# Fitting a minibinder to dephospho-CoA kinase

The target is dephospho-CoA kinase from a Kiritimatiellaceae bacterium. Its binding site here is mostly helical, with hydrophobic patches bordered by charged residues.

Target sequence: MEFFVSRCFFLAVTGGIGCGKSSVLKLLQEASFETLETDRLAHQLMAKGEGLHTEMVAEFGEEILLNTGEINRSALADVIFADEQKRERLNGLMHPAVQEEMVHWMERCSEHARLVAVEVPLLYECGWQEMGWQCVMAVRADEDVVKSRLRARGWSDDQIGARIGAQWSLEEKCRLADVVIDNSGTAVDLKIKVAAWIKRMQEEIGI

Starting binder, 73 residues: MRRYSDLTLEELEAYIWAFLKELYEEGDDDDGDYSIFEVLFLGQILVEFIRRGEISEDELRAIARRAEEELRR

Co-folded model of the target and the binder:
């Protein structure tokens, strides 16, 4: 399904772990982009009262719930480590639900907004680069900067290396993207780079 | 071209640990929040590793149990 808005600019924002995608998204929002973080969307879809929540309970039982009725995060780990059938079933429920709601959200935004940015951390890994984006932006940072940021969160070098190695290489993401934003510097450096890109982009699309 | 299919068993264990650490953590972080995409992604990695015979279900469960014990306090 293609996005249907002839005048709406859909930007996908991706990049490596620890590169600061959220900081870029905040700057875009300040520049009047309507923004979505897909992780937040996924958490919302799993909320009590939502269709995905109901389907997960029907599939995996009420044992996956906390006393509040919310899905227990550790229960998701139990599901993915239990057996192949449960892993595949969880995948089959969650992937389509998130993708469908992202498309619906983007369609709703296109009714009143011209600039839309969606943060998709694993864009290429999920195969979602084919969803009709006008532009794919990759946010990068130097490896030592990424490691410093992740160490501040309590990760060891081995854990950092494993997490980076589990994703597509940052180099490959940058090679495939339409735009690369380097966030190795200060917050001011990032703001300048994002503002410059926005100015060029708006001139190119006539807004 | 995907890099995660090239992980060694040791690297996979470290990734599982990092995943579970993030899954159990509470709090708001720019890139530190639990990610639904990472659940899907790890699930796919595990299917591929088991199908290729690189790890058994029993070995996987042992890794997960050890990681959970180290992370629960």
């Amino acid at each position: 399904m293609e996005f249907f808005v002839s005048r709406c600019f859909f930007l996908a924002v991706t990049g490596g772990i620890g590169c600061g995608k959220s900081s870029v998204l905040k700057l875009l929002q300040e520049a009047s982009f309507e923004t979505l973080e897909t992780d937040r969307l996924a958490h919302q879809l799993m909320a009590k009262g939502e269709g995905l929540h109901t389907e997960m309970v029907a599939e995996f039982g009420e044992e996956i719930l906390l006393n509040t009725g919310e899905i227990n995060r550790s229960a998701l780990a139990d599901v993915i480590f239990a057996d192949e059938q449960k892993r595949e079933r969880l995948n089959g429920l969650m992937h389509p639900a998130v993708q469908e709601e992202m498309v619906h959200w983007m369609e709703r935004c296109s009714e009143h907004a011209r600039l839309v940015a969606v943060e998709v951390p694993l864009l290429y890994e999920c195969g979602w680069q084919e969803m009709g984006w006008q532009c794919v932006m990759a946010v990068r940072a130097d490896e030592d900067v990424v490691k410093s940021r992740l160490r501040a969160r309590g990760w060891s070098d081995d854990q950092i290396g494993a997490r980076i190695g589990a994703q597509w290489s940052l180099e490959e993401k940058c090679r495939l993207a339409d735009v690369v934003i380097d966030n190795s510097g200060t917050a001011v450096d990032l703001k300048i780079k994002v503002a410059a890109w926005i100015k060029r982009m708006q001139e190119e699309i006539g807004i | 071209m995907r890099r995660y299919s090239d992980l060694t068993l040791e690297e996979l264990e470290a990734y599982i640990w990092a995943f579970l650490k993030e899954l159990y953590e509470e709090g708001d972080d720019d890139d530190g929040d639990y990610s639904i995409f990472e659940v899907l992604f790890l699930g796919q990695i595990l299917v591929e590793f088991i199908r290729r015979g690189e790890i058994s279900e029993d070995e996987l469960r042992a890794i997960a149990r050890r990681a959970e014990e180290e992370l629960r306090r």

Binder helix 2 lies against target Ala42, Met94 and Leu122, and all three binder helices touch target Phe81. Every structure and binding effect described here is computed rather than measured. Each mutant is made from, and compared with, the best design so far, called the incumbent.

## Helix 2 and its flanks

Would ordering M1I+Y34M+F41S give me a better predicted binder than I have now?

Result: No, an equivalent one, so the incumbent stays. Binder Phe41 rests against target Leu122, Glu125, Ala166 and Gln167, whereas serine only grazes Leu122. Binder Met34 gains a backbone hydrogen bond to target His43 and packs against Arg73, possibly offsetting that loss. Binder Ile1 makes no lasting contact.

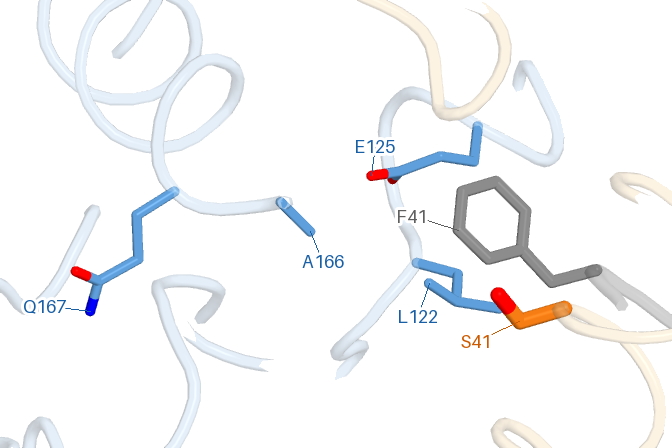
F41S, with the old side chain gray, the new one orange, and target Leu122, Glu125, Ala166 and Gln167 blue. Here and below, any dashes link polar atoms that lie close in one sampled model; a bond that most other predictions lack is treated as absent in the text.

Could you tell me whether Y4S+I36G+E68D is likely to hurt the interaction?

Result: No, the predicted interaction stays about the same, and the incumbent remains. Glycine gives up most of binder Ile36's packing against target Ala42, Met46 and Met94. In possible compensation, binder Ser4 hydrogen-bonds to the backbone of target Ala166, and the shorter Asp68 no longer sits close to the like-charged target Asp78.

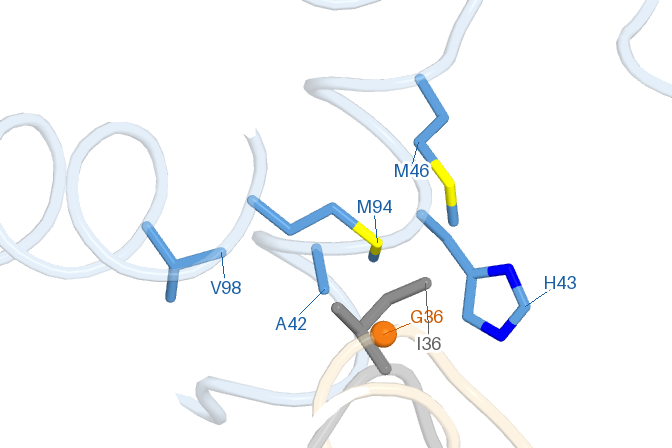
I36G beside target Ala42, Met46 and Met94.

True or false: with A14L+D30E+E57A, the binder is predicted to bind less well than the incumbent.

Result: True, and the mutant is dropped. It cannot be placed reliably on the target, so its contacts are unknown. Alanine removes binder Glu57's salt bridge to target Arg87 and hydrogen bond to the Glu84 backbone. That is a plausible cause, since binder Ala14 and Asp30 have little or no contact to lose.

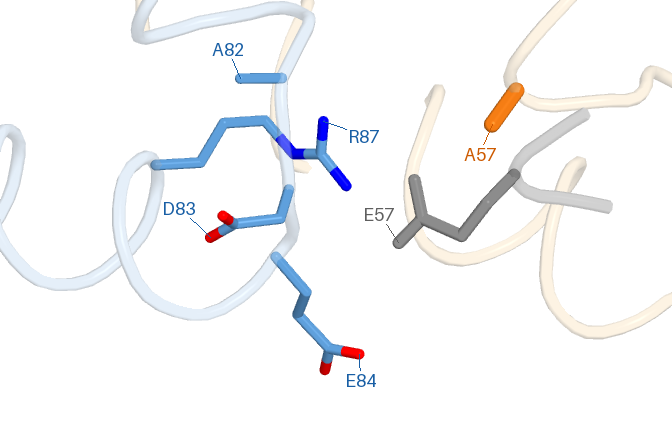
E57A beside target Asp83, Glu84 and Arg87.

Is L7M+I36V expected to keep, gain or lose binding?

Result: It is likely to gain binding, and becomes the incumbent. The smaller binder Val36 retains target Ala42 and Met94, trades Met46 for His43 and, like neighboring binder Phe37, gains a backbone hydrogen bond to target Asp39. Helix 2 may therefore seat better. Binder Arg51 also gains a salt bridge to target Glu84, while binder Met7 keeps target Ala166 but loses Gly165. Neither mutation can be credited alone.

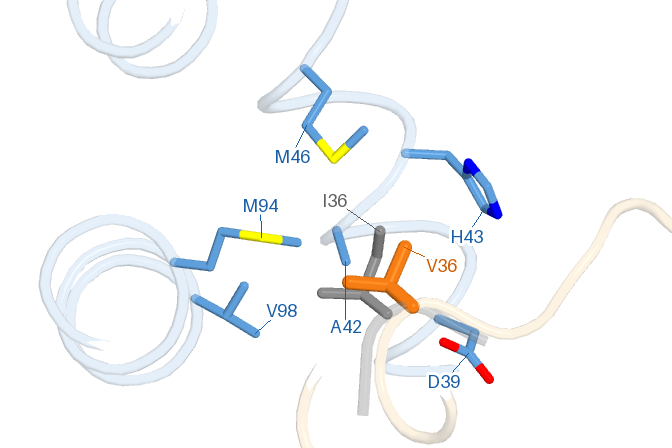
I36V beside target Asp39, Ala42, His43 and Met94.

Which better describes V39I+F41Y+V47S: a stronger predicted binder than the incumbent, or a weaker one?

Result: A stronger predicted binder, so all three mutations carry forward. Binder Ile39, one carbon larger than valine, reaches target Arg73 and Leu76 as well as Ile80. Binder Ser47 hydrogen-bonds to target Glu84 and Arg87, charged neighbors that presumably suit a hydroxyl better than valine. Binder Tyr41 keeps target Leu122 and Glu125 but loses Ala166. Their separate contributions are unknown.

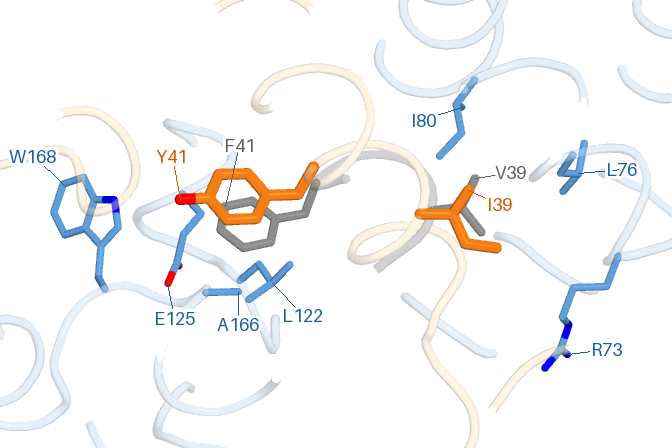
F41Y and V39I with target Arg73, Leu76, Ile80, Leu122 and Glu125.

## Helix 1 and the acidic loop

Would ordering Y15K+F19I+G32H give me a better predicted binder?

Result: No, a far worse one, which has no dependable modelled placement and is discarded. In the incumbent, binder Tyr15 touches target Ala166, binder Phe19 touches target Ala77 and Phe81, and binder Gly32 makes a backbone hydrogen bond to target Arg163. Losing two rings and a flexible glycine could disturb both packing and loop shape.

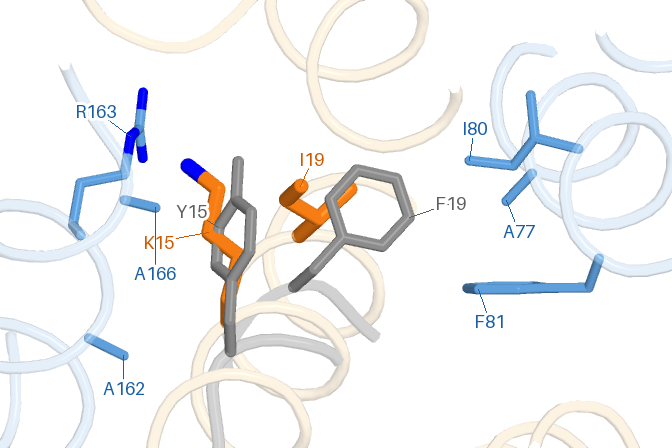
Y15K and F19I with target Ala77, Phe81, Arg163 and Ala166.

Could you let me know whether D28N is likely to hurt the interaction?

Result: No, predicted binding is about the same, and the incumbent stands. Neither aspartate nor asparagine at binder position 28 holds a persistent target contact, which may be why the charge matters little. Binder Leu46 loses touch with target Ile80 at no evident cost.

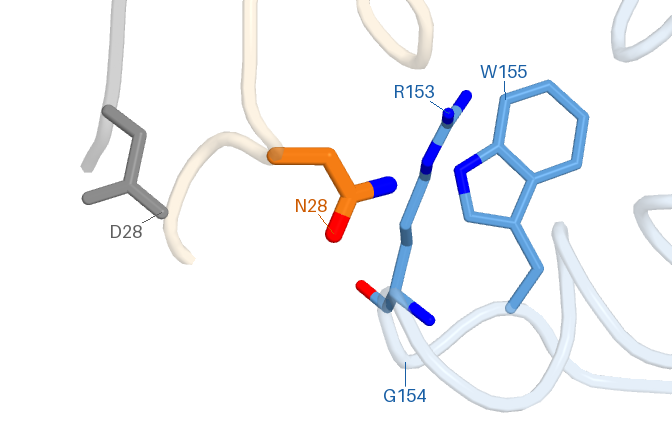
D28N, with the old binder overlaid on the new pose, near target Arg153, Gly154 and Trp155.

## The patches around target Trp128 and Phe81

True or false: with D33E+F37Y+E57K, the binder is no longer expected to match the incumbent.

Result: True, predicted binding is far worse, and the mutant is rejected. No trustworthy complex emerges, leaving only the old contacts as clues. Binder Phe37 nestles among target Thr38, Asp39, Ala42, Val98 and Trp128, where an added hydroxyl may not fit. Binder Lys57 puts a positive charge where glutamate pairs with target Arg87. Lengthening binder Asp33 might also disturb its backbone hydrogen bond to target Arg163.

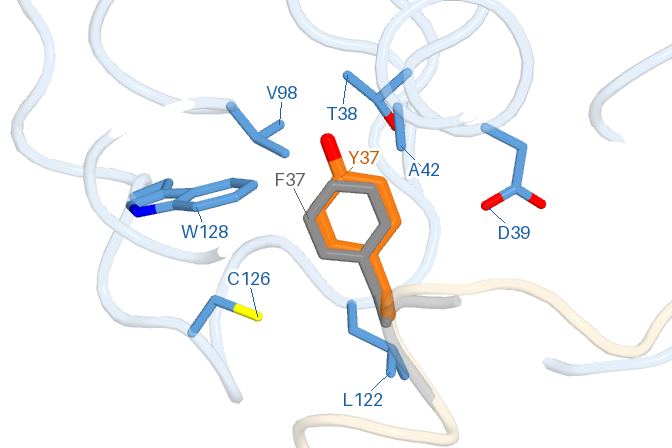
F37Y among target Thr38, Asp39, Ala42, Val98 and Trp128.

Should I expect L46I to keep, gain or lose binding?

Result: It is likely to keep it, and the incumbent is unchanged. Binder Ile46 loses target Ile80 but still meets Phe81 and Arg87, suggesting that either branched hydrophobic side chain serves here.

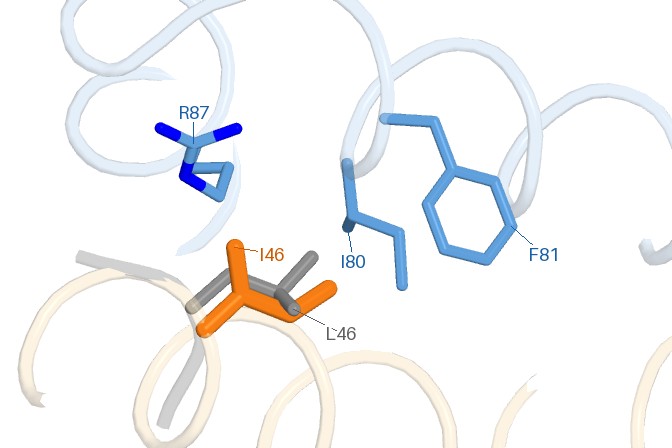
L46I beside target Ile80, Phe81 and Arg87.

## The binder's N-terminal loop and helical contacts

Is M1R+L46I better described as a stronger or a weaker predicted binder?

Result: Neither; it is modelled as equivalent and is not adopted. Binder Ile46 behaves as before. Binder Met1 touches target Glu172, but arginine forms no salt bridge there and merely brushes target Trp168.

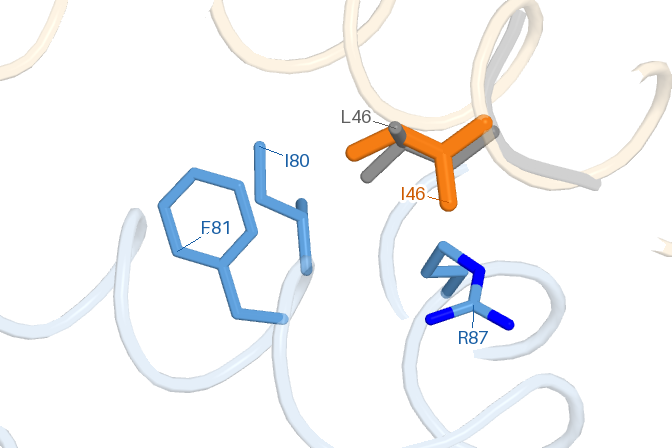
L46I in the double mutant, with target Ile80, Phe81 and Arg87.

Would ordering S5T give me a better predicted binder?

Result: No, an equivalent one, so the incumbent stays. Neither small hydroxyl side chain at binder position 5 engages the target consistently. A new contact between binder Tyr15 and target Ala162 brings no clear benefit.

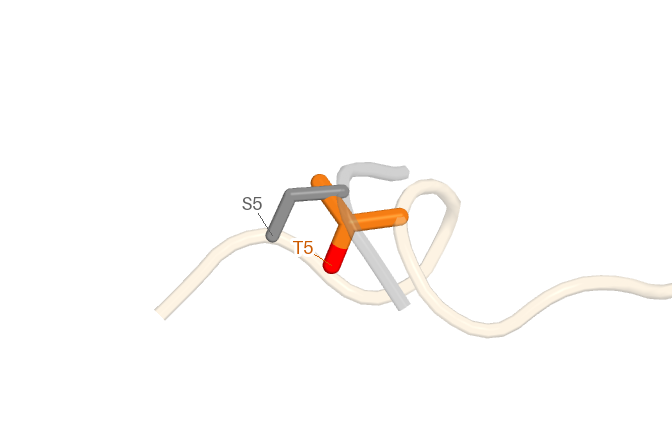
S5T, with no target residue close enough to draw.

Could you tell me whether A18L+Y41F+Q44Y is likely to hurt the interaction?

Result: Yes, it is predicted to hurt, and the mutant is set aside. Binder Leu18 gains packing against target Trp155, Gln159 and Arg163, and binder Phe41 adds target Ala166 and Gln167. However, Q44Y loses a hydrogen bond to target Asn91, and binder Phe19, Leu23 and Ser35 lose packing against target Ala77, Ser74 and Asp39, respectively. Added bulk may improve local contact while shifting the wider fit.

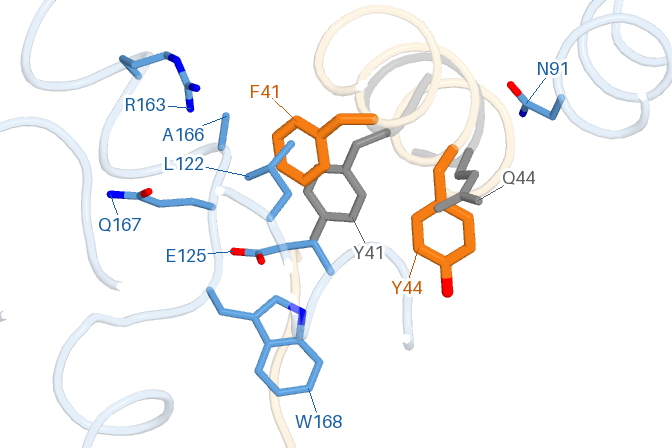
Y41F and Q44Y with target Asn91, Leu122, Glu125 and Ala166.

## Around target Arg73 and Asp39

True or false: R3F+L23F is predicted to bind less well than the incumbent.

Result: True, so neither mutation is kept. Binder Arg3 lies against target Gln167 and Trp168, while phenylalanine only skims Trp168. Binder Phe23 touches the same target residues as leucine, Arg73 and Ser74. The contacts point toward position 3, although neither mutation is tested alone.

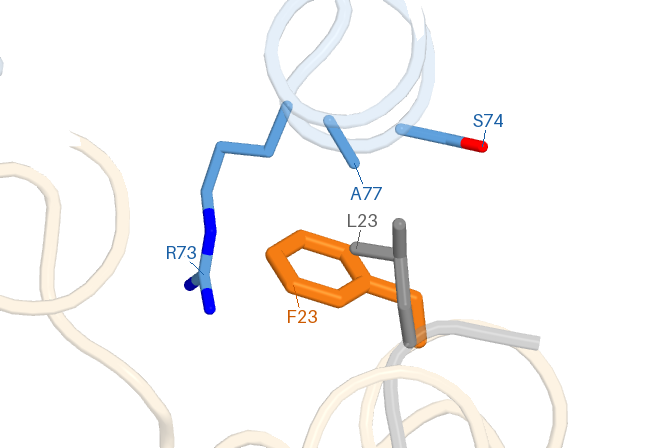
L23F beside target Arg73, Ser74 and Ala77.

Is S5T+Y34V+F37M expected to keep, gain or lose binding?

Result: It is likely to gain binding, and becomes the incumbent. Binder Met37 retains phenylalanine's target partners, including Val98 and Trp128, and its flexible chain may fit them more easily. Y34V trades packing against target Arg163 for a backbone hydrogen bond to target Arg73, which binder Gly32 now bonds to as well. The gain comes despite binder Phe19 losing target Phe81 and binder Gln44 losing its bond to target Asn91. Since S5T alone is neutral, the other two mutations are the likelier contributors.

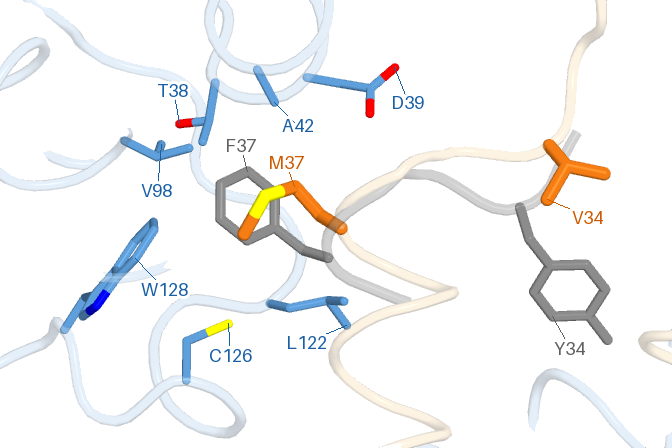
F37M and Y34V with target Thr38, Asp39, Ala42, Val98 and Trp128.

Which better describes F19I: a stronger predicted binder, or a weaker one?

Result: A stronger predicted binder, and the new incumbent. Local contacts do not explain this: binder Ile19 loses target Ala77 and scarcely reaches Arg163. The benefit may come from the binder's loop, where Asp33 gains a salt bridge to target Arg153, Asp28 meets target Leu66, and Asp29 replaces Gly32 in bonding to target Arg73. Binder Glu22 loses its salt bridge to target Arg163. The poor showing of Y15K+F19I+G32H thus probably reflects its other mutations or its different background.

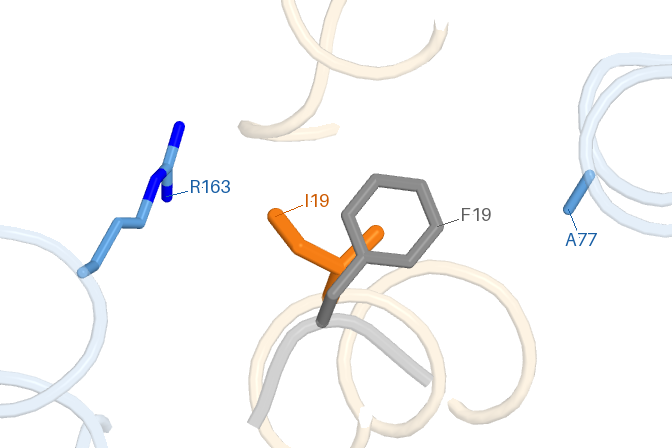
F19I with target Ala77 and Arg163.

## The whole interface

The best design carries S5T+L7M+F19I+Y34V+I36V+F37M+V39I+F41Y+V47S. It is predicted to bind far better than the start, and its interface is modelled with confidence.

Final sequence: MRRYTDMTLEELEAYIWAILKELYEEGDDDDGDVSVMEILYLGQILSEFIRRGEISEDELRAIARRAEEELRR

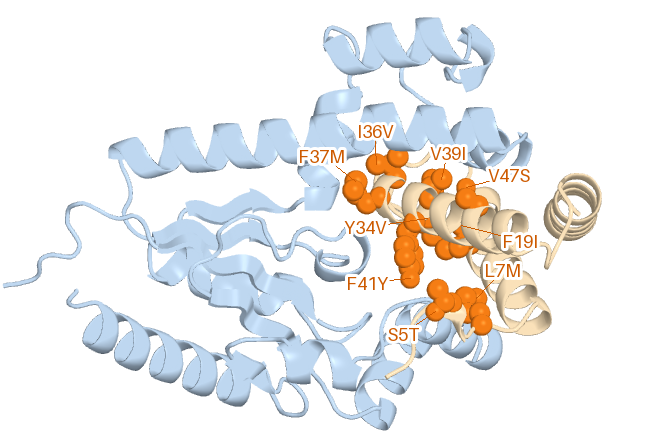
The final complex, with the target pale blue, the binder pale orange and side chains that differ from the start as orange spheres.

The predictions favor a largely hydrophobic face on binder helix 2: compact Val36 against target Ala42 and Met94, flexible Met37 against target Trp128, Ile39 against target Leu76 and Ile80, and Tyr41 against target Leu122. These choices arrive in combinations, and mutants with glycine at 36 or serine at 41 hold level, so none is shown to be essential. Nonpolar binder residues 16, 20, 42, 46, 60 and 64 surround target Phe81, while isoleucine outperforms phenylalanine at binder position 19 in the final background.

Around this core, the predictions favor polar partners: binder Ser47 and Glu57 for target Arg87, binder Glu38 for target Arg163, and binder Asp33 for target Arg153. The changes to avoid, each seen only in combination, are removing the acid at binder position 57, placing tyrosine at 37, replacing Arg3, Tyr15 or Gly32, and adding bulk at 18 and 44.